Designing an antibody Fv against the bacterial protein Gll1643

Target, Gll1643 (residues written without a prefix): MKKKKSSILEAVHKTARGLYEAEAIDQLTMRKFDVLCLPPVPELAPEQIKSIRETARMSQAVFAATLNTSTSTIQKWEVGQKKPSGPALKLLHLVKDRGVEILA

Starting Fv (heavy chain H: and light chain L:, each numbered sequentially): VH: QVQLQQWGAGLLKPSETLSLTCAVYGGSLKRYYWSWIRQPPGKGLEWIGEIYNIVNTRYNPSLKSRVTMSVDTSKNQFSLKVSSVTAADTAVYFCARAESVESGMDVWGKGTTVTVSS VL: QSVLTQPPSASGTPGQRVSISCSGSSSNIGISSVWWYQQLPGTAPKLLIFADDKRPSGVPDRFSGSKSGTSASLAISGLRSEDEADYYCAAFDLSLQAVVFGTGTKVTVL

Predicted structure:
């Protein structure tokens, strides 16, 4: 399920942009707000995670080793007992979009 | 129960393009591996390539420059083309299905004999 | 040139145990699932063993698979005349990015 940028973060980002354009904050500070207000990385369904791995032609154990995580974690992701988050979710999206070879 | 029916031209001249089709009955093309394998007379099996989940192709490096596989989702079929054939392409050609990286090819077509004249 | 090497033949009398070796490498058998296929004369191959040692429904338990390091083995216990066939090991090779088949073993029942 994709998550939209929160209305609070949209308001914060718009306010920061206005302050930057009025020269009330500097460019470094505006860049920090740009990063803070990035939209969340979309979730991946269990089926999508399995498809990423199968497309790479990897077993769960090999995929786990490639992602530097446990086989148990991959298994739980693929049956929906656990959701990837943070760096793991981003990494799965990179593999989906660019192929597993980017991890070499 | 999934069944595979295959057909195509069985006699070719050198330099022609081999074209084979495999129809899938009783199952979806999605989330499966659909493969072509060939066997020259009196010799072993050679994997030609696969399509995973309709769009992801992978070909045997020894054949990659001459091989194209495709899917026709409206007919529930997948196909093989091998260009610029020679006598070395004479073989029985099989289509097959696999479910996962672990499961192997559990459903096979009956084979199509292709002869390339010398 | 085949990546997976098998003996060209094996034989036994009815009731004996026959083993077929399959020698591969760290890029295939050492890291990937091993499959075994039986091919009766004039027919398509049939999946006999998958995931190194598992049997599909309908395959008798006298067929067993095993794997050690970069080699695999198929054993046929209680050999029967209907087991006379060609047997192929197979695995995905991560380096070649291809499924590779073994050289094949003809089993003869004496």
């Amino acid at each position: 399920m994709k998550k939209k940028k929160s209305s609070i973060l949209e308001a914060v980002h718009k306010t920061a942009r206005g302050l930057y354009e009025a020269e009330a904050i500097d460019q470094l500070t505006m860049r920090k707000f740009d990063v803070l207000c990035l939209p969340p990385v979309p979730e991946l369904a269990p089926e999508q995670i399995k498809s990423i791995r199968e497309t790479a032609r990897m077993s769960q154990a090999v995929f786990a080793a490639t992602l530097n995580t446990s086989t148990s974690t991959i298994q739980k992701w693929e049956v929906g007992q656990k959701k990837p988050s943070g760096p793991a979710l981003k990494l799965l999206h990179l593999v989906k979009d660019r192929g597993v070879e980017i991890l070499a | 129960q999934v069944q595979l029916q295959q057909w195509g031209a069985g006699l070719l001249k050198p330099s022609e393009t081999l074209s084979l089709t495999c129809a899938v009955y009783g199952g979806s093309l999605k989330r499966y591996y659909w493969s072509w394998i060939r066997q020259p007379p009196g010799k072993g099996l050679e994997w030609i390539g696969e399509i995973y989940n309709i769009v992801n192709t992978r070909y045997n490096p020894s054949l990659k420059s001459r091989v194209t596989m495709s899917v026709d989702t409206s007919k529930n079929q997948f196909s093989l083309k091998v260009s610029s054939v020679t006598a070395a392409d004479t073989a029985v050609y099989f289509c097959a299905r696999a479910e996962s990286v672990e499961s192997g090819m559990d459903v096979w077509g009956k084979g199509t004999t292709v002869t390339v004249s010398s | 040139q085949s990546v997976l090497t098998q003996p060209p033949s094996a034989s036994g009398t009815p009731g004996q145990r026959v083993s077929i070796s399959c020698s591969g490498s760290s890029s295939n058998i050492g890291i990937s699932s091993v499959w075994w296929y039986q091919q009766l004369p004039g027919t398509a191959p049939k999946l006999l063993i998958f995931a190194d040692d598992k049997r599909p429904s309908g395959v008798p338990d006298r067929f067993s698979g095993s794997k050690s390091g970069t080699s695999a083995s198929l054993a046929i216990s209680g050999l029967r005349s209907e087991d006379e066939a060609d047997y192929y090991c197979a695995a995905f090779d991560l380096s070649l990015q291809a499924v590779v088949f073994g050289t094949g073993t003809k089993v003869t029942v004496l």

Every structure and outcome here is a computed prediction that has not been tested by experiment.

1. L:I31L+L:V99I gives a predicted gain over the starting design. Leucine at L:31 rests against V62, as isoleucine did, and L:99 still only grazes R57. Both replacements keep a hydrophobic side chain, and the contacts do not explain the gain. The variant becomes the template, the best design so far, on which the next step builds.

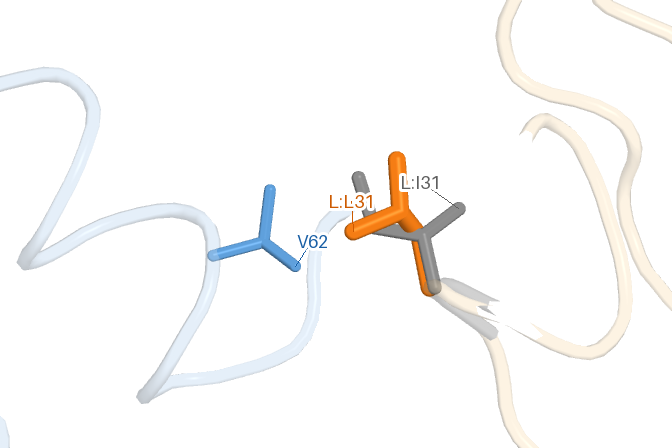
L:I31L beside V62, with the old side chain gray, the new one orange and the target's residues blue. In every panel, a dashed line is a polar contact in that particular model; the text goes by what most predictions agree on, which may be fewer bonds.

2. For H:V101P+L:S32N the predicted effect is positive. Proline in CDR-H3 keeps valine's packing against E54, R57 and M58 but, having no amide hydrogen, lacks its backbone hydrogen bond to E54. L:N32 just reaches V62, while L:L31 loses its packing there. H:Y52 takes over from H:Y33 in bonding to the E54 side chain, and H:E102 trades its closeness to E54 for contact with S59, possibly easing repulsion. Both replacements are kept.

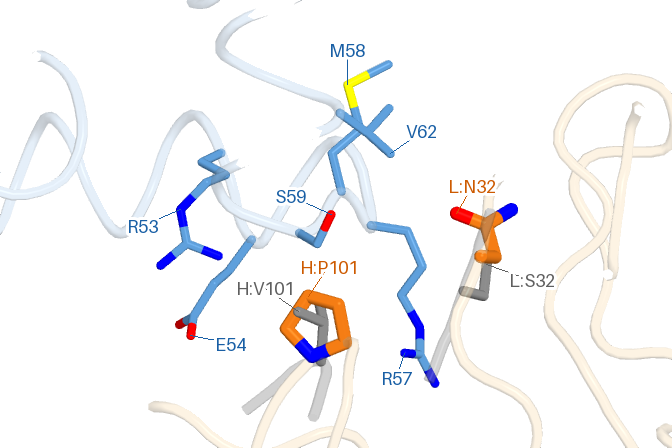
H:V101P+L:S32N with R53, E54, R57, M58, S59 and V62.

3. H:N53D+H:A98G+L:F92S+L:Q97N brings a predicted gain. The pose shifts, and in CDR-L3, L:N97 meets V100 and hydrogen-bonds to E101, where glutamine had no steady contact. L:S92 gives up phenylalanine's packing against R57, H:G98 lightly touches that arginine, and H:D53 loses a faint contact with S51. Elsewhere, L:L31 returns to V62 and L:L94 reaches T66. Smaller side chains may let the Fv settle across more of the target, though no single replacement can be credited. All four enter the template.

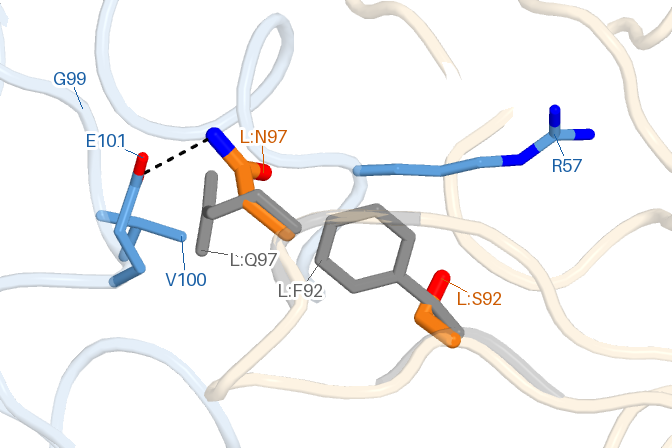
L:Q97N+L:F92S with R57, G99, V100 and E101, the old binder overlaid on the new pose.

4. H:R31G+H:P101A leaves the prediction about unchanged. Neither residue at H:31 has a steady target contact. Alanine at H:101 still lies against R57 but loses proline's backbone hydrogen bond to it and the contact with M58. Other bonds rearrange, and a new one from H:R58 to the T55 backbone may help compensate. The template stays.

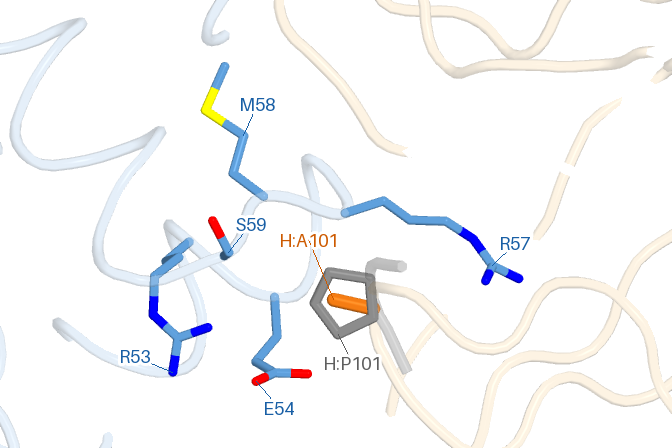
H:P101A with R53, E54, R57, M58 and S59.

5. The predicted effect of H:E99K+L:S33A is positive. Neither position touches the target steadily, before or after, so the effect is probably indirect, perhaps through loop shape or overall charge. CDR-H2 engages further: H:N56 hydrogen-bonds to S51, and H:R58 bonds to the T55 backbone and leans on A56. Meanwhile, H:E102 loosens from S59 and H:G104 loses a backbone bond to R57. Both replacements are carried forward.

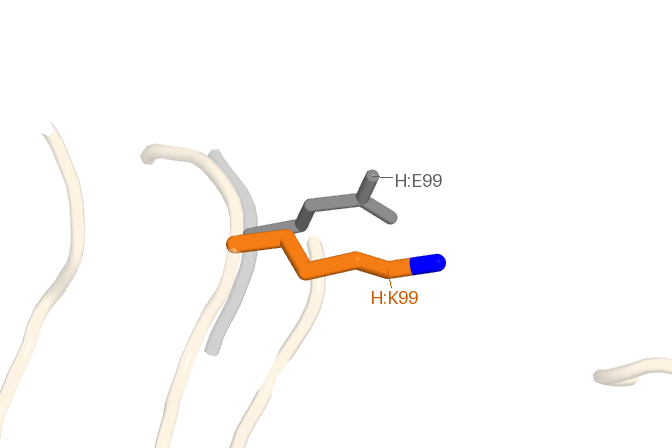
H:E99K, with no target residue near enough to draw.

6. H:E50M+H:G98Y+H:E102A+H:G104D produces a large predicted loss. The variant cannot be placed reliably on the target, so only the old contacts guide us. Methionine cannot form the salt bridge that H:E50 makes with R57, and larger residues at the two glycines bordering R57 may crowd it. H:E102 only brushes S59 in the template, which is retained.

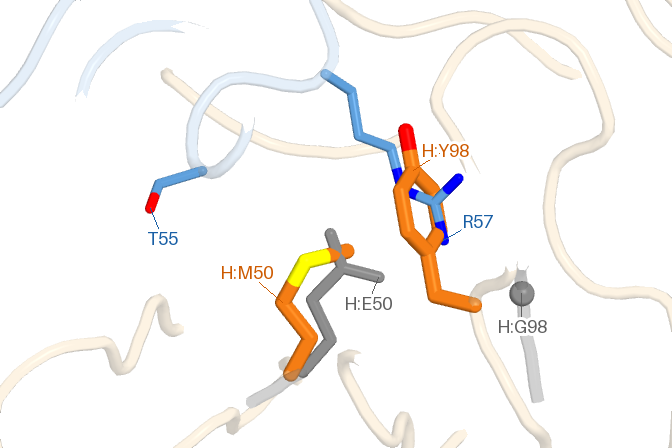
H:E50M+H:G98Y with T55 and R57, overlaid on the template's pose.

7. With H:S103G+L:N97D, the predicted effect is negative. Glycine drops serine's marginal contact with R57. L:D97 lies against G99, V100 and E101, but hydrogen-bonds to the V100 backbone instead of E101. Aspartate has nearly the shape of asparagine, so repulsion between its charge and that of E101 is a plausible cause. Neither replacement is kept.

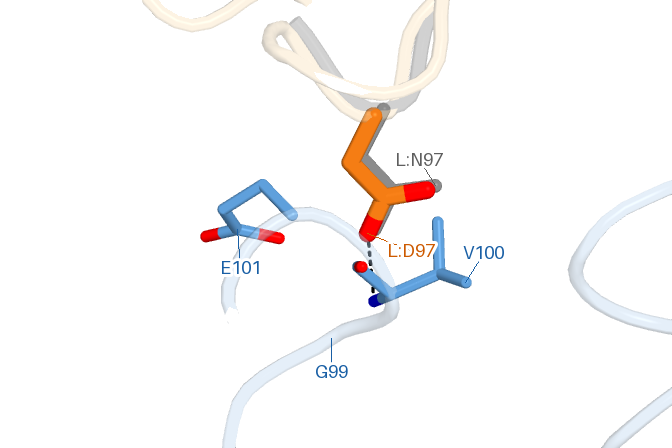
L:N97D with G99, V100 and E101.

8. H:E50H+H:P101R leads to a large predicted loss, and no dependable pose emerges. Histidine removes the negative partner of R57, while arginine puts a long, positive side chain where proline fits against E54, R57 and M58. Both probably make the site less hospitable to R57, and the template stands.

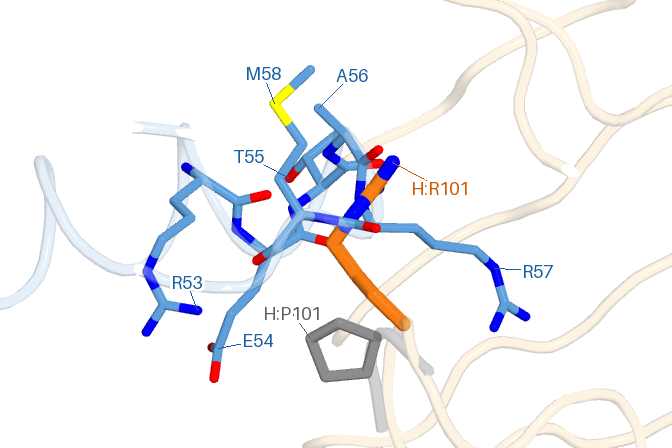
H:P101R with R53, E54, T55, A56, R57 and M58, overlaid on the template's pose.

9. For H:Y52K+H:R58E+H:P101D+L:N32E the predicted effect is strongly negative, and the pose is uncertain. In the template, H:Y52 bonds to E54, H:R58 holds T55 and A56, and L:N32 skims R57, M58 and V62. Reversing the charge at H:58 could relieve repulsion with R57, but losing those side chains and placing H:D101 near E54 may cost more. The set is discarded.

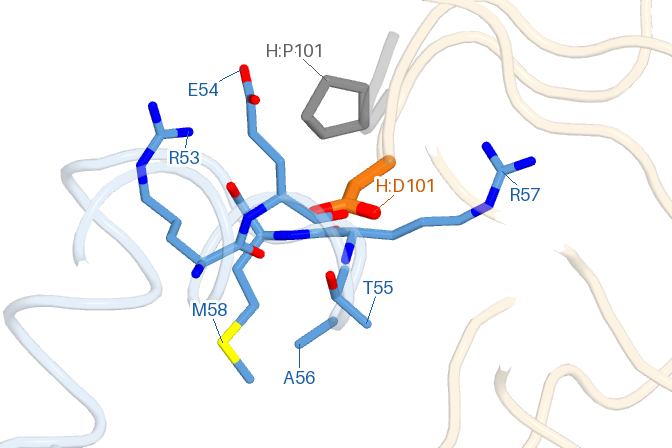
H:P101D with R53, E54, T55, A56, R57 and M58, overlaid on the template's pose.

10. H:Y52H+H:G98A gives a large predicted loss, with no reliable placement. The shorter histidine may be unable to cover E54 and T55 while bonding to E54 as tyrosine does. Alanine restores a methyl group near R57 and may also contribute. The template is unchanged.

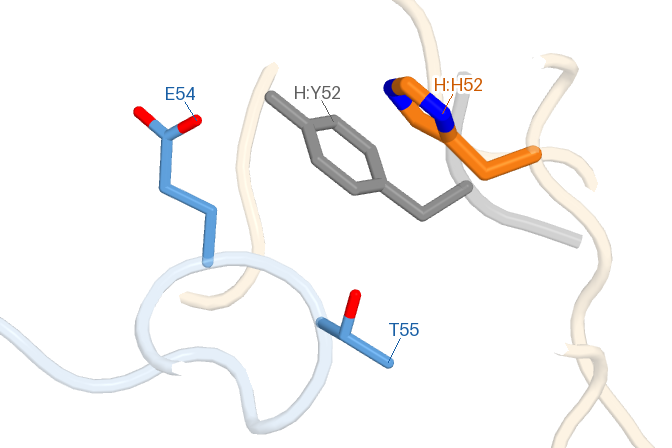
H:Y52H with E54 and T55, overlaid on the template's pose.

11. H:P101Q+L:N97D has a strongly negative predicted effect, and the new contacts cannot be trusted. A flexible, polar glutamine replaces the compact ring against E54, R57 and M58, probably compounding the repulsion from E101 suspected in step 7. Both replacements are dropped.

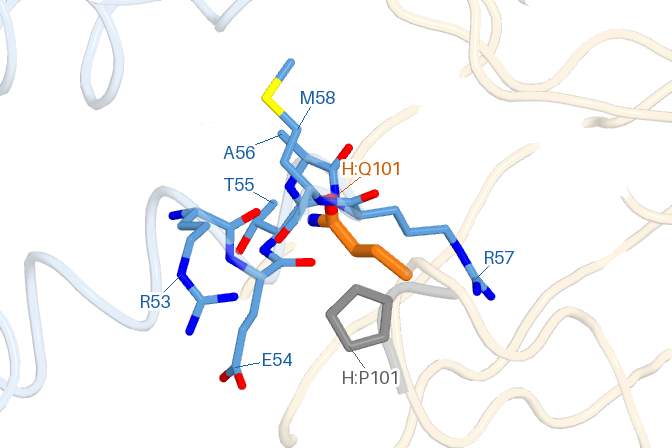
H:P101Q with R53, E54, T55, A56, R57 and M58, overlaid on the template's pose.

12. From H:Y33A+L:I99R comes a large predicted loss, without a well-defined pose. In the template, both residues lie against R57, and H:Y33 also bonds to the E54 backbone. Alanine removes the ring and its hydroxyl, while arginine would set a positive charge beside R57. The template is kept.

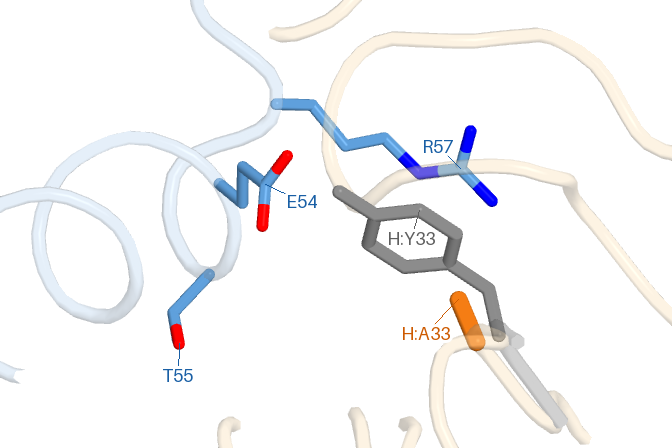
H:Y33A with E54, T55 and R57, overlaid on the template's pose.

13. The predicted effect of H:N56G+L:N97D is strongly negative, and the pose is unresolved. Glycine cannot reproduce the bond from H:N56 to S51 or its packing against T55. L:N97D accompanies a milder loss in step 7, which suggests that these CDR-H2 contacts matter too. Neither replacement is adopted.

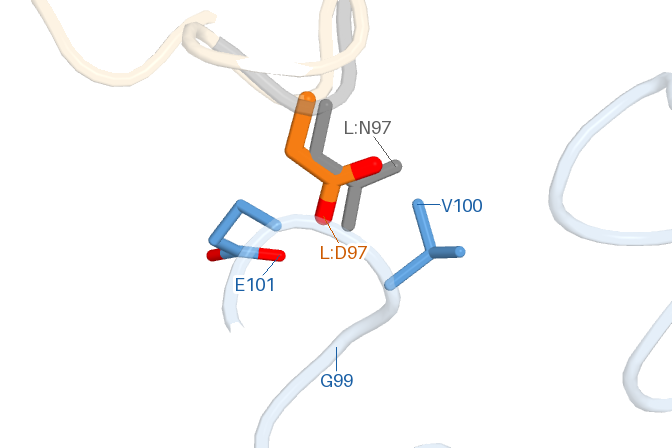
L:N97D with G99, V100 and E101, overlaid on the template's pose.

14. L:S92W+L:L94V results in a large predicted loss. Tryptophan presses against R57, where serine only grazed A56, and valine loses leucine's contacts with V100 and A104. The pose shifts, and H:N56 no longer bonds to S51. Bulk at L:92 may displace the Fv, while valine may be too short to reach its partners. The template remains.

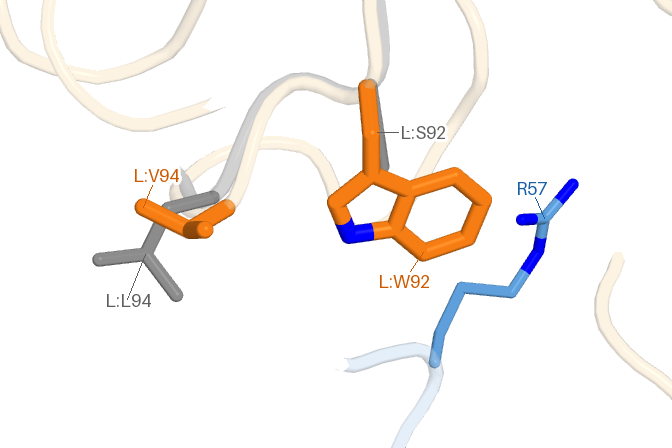
L:L94V+L:S92W with R57, the old binder overlaid on the new pose.

15. With H:Y33L+H:S35A+H:E50N+H:G104Y, the predicted effect is strongly negative, and no trustworthy complex is obtained. All four positions border R57 in the template. Removing the H:Y33 ring and the H:E50 charge probably dismantles its pocket, and tyrosine at H:104 may obstruct what is left. The variant is set aside.

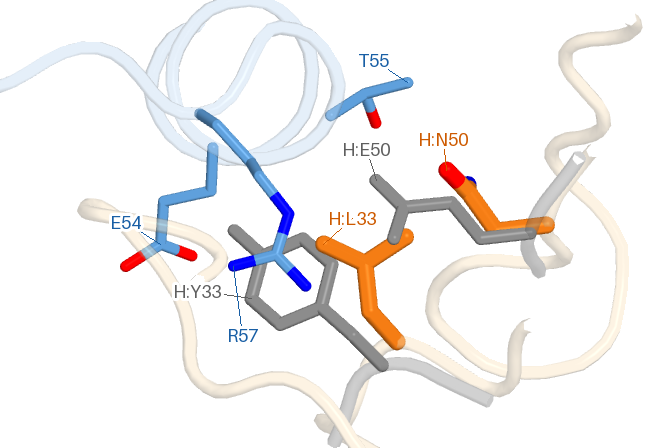
H:Y33L+H:E50N with E54, T55 and R57, overlaid on the template's pose.

16. H:G98A+L:L94F yields a predicted loss. Phenylalanine keeps leucine's contacts with V100 and A104 and adds M58, T66 and L103, while H:98 still only brushes R57. However, H:P101 loses its packing against M58, and L:I99 against R57. Added contact at the edge may come at the expense of the central fit. The template holds.

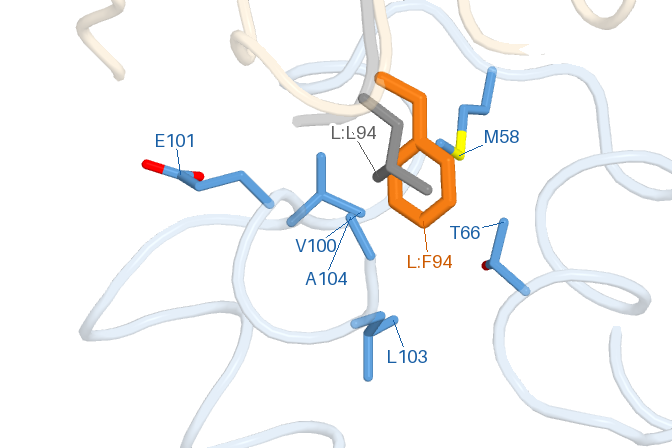
L:L94F with M58, T66, V100, E101, L103 and A104.

The best design overall is the template from step 5, a large predicted gain over the start with a confidently modelled interface. It carries H:N53D+H:A98G+H:E99K+H:V101P and L:I31L+L:S32N+L:S33A+L:F92S+L:Q97N+L:V99I.

Final sequence: VH: QVQLQQWGAGLLKPSETLSLTCAVYGGSLKRYYWSWIRQPPGKGLEWIGEIYDIVNTRYNPSLKSRVTMSVDTSKNQFSLKVSSVTAADTAVYFCARGKSPESGMDVWGKGTTVTVSS VL: QSVLTQPPSASGTPGQRVSISCSGSSSNIGLNAVWWYQQLPGTAPKLLIFADDKRPSGVPDRFSGSKSGTSASLAISGLRSEDEADYYCAASDLSLNAIVFGTGTKVTVL

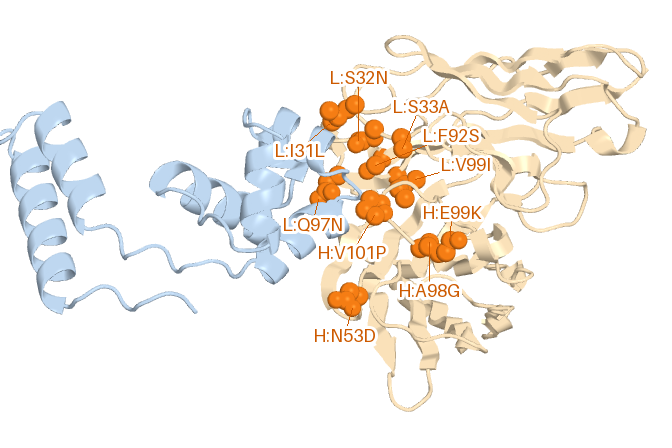
The final complex, with the target pale blue, the binder pale orange and side chains that differ from the start as orange spheres.

Because every step combines replacements, the preferences at single positions are inferences. Above all, the predictions favor a binder that encloses R57, with an acidic partner at H:50, aromatic rings from H:Y33 and L:W35, an aliphatic side chain at L:99 and a backbone hydrogen bond from H:S100. Beside this pocket they favor a compact, nonpolar residue such as proline or alanine at H:101, and small residues at H:98, H:104 and L:92. The stretch from S51 to A56 suits side chains that both pack and hydrogen-bond: tyrosines at H:33 and H:52, asparagine at H:56 and arginine at H:58.

On the light chain, the predictions favor leucine at L:31 against V62, leucine at L:94 against V100 and A104, and neutral asparagine at L:97 beside E101. They argue against an acid at L:97, a polar or charged residue at H:101, added bulk or positive charge inside the R57 pocket, and any loss of the H:E50 salt bridge or the tyrosines on E54.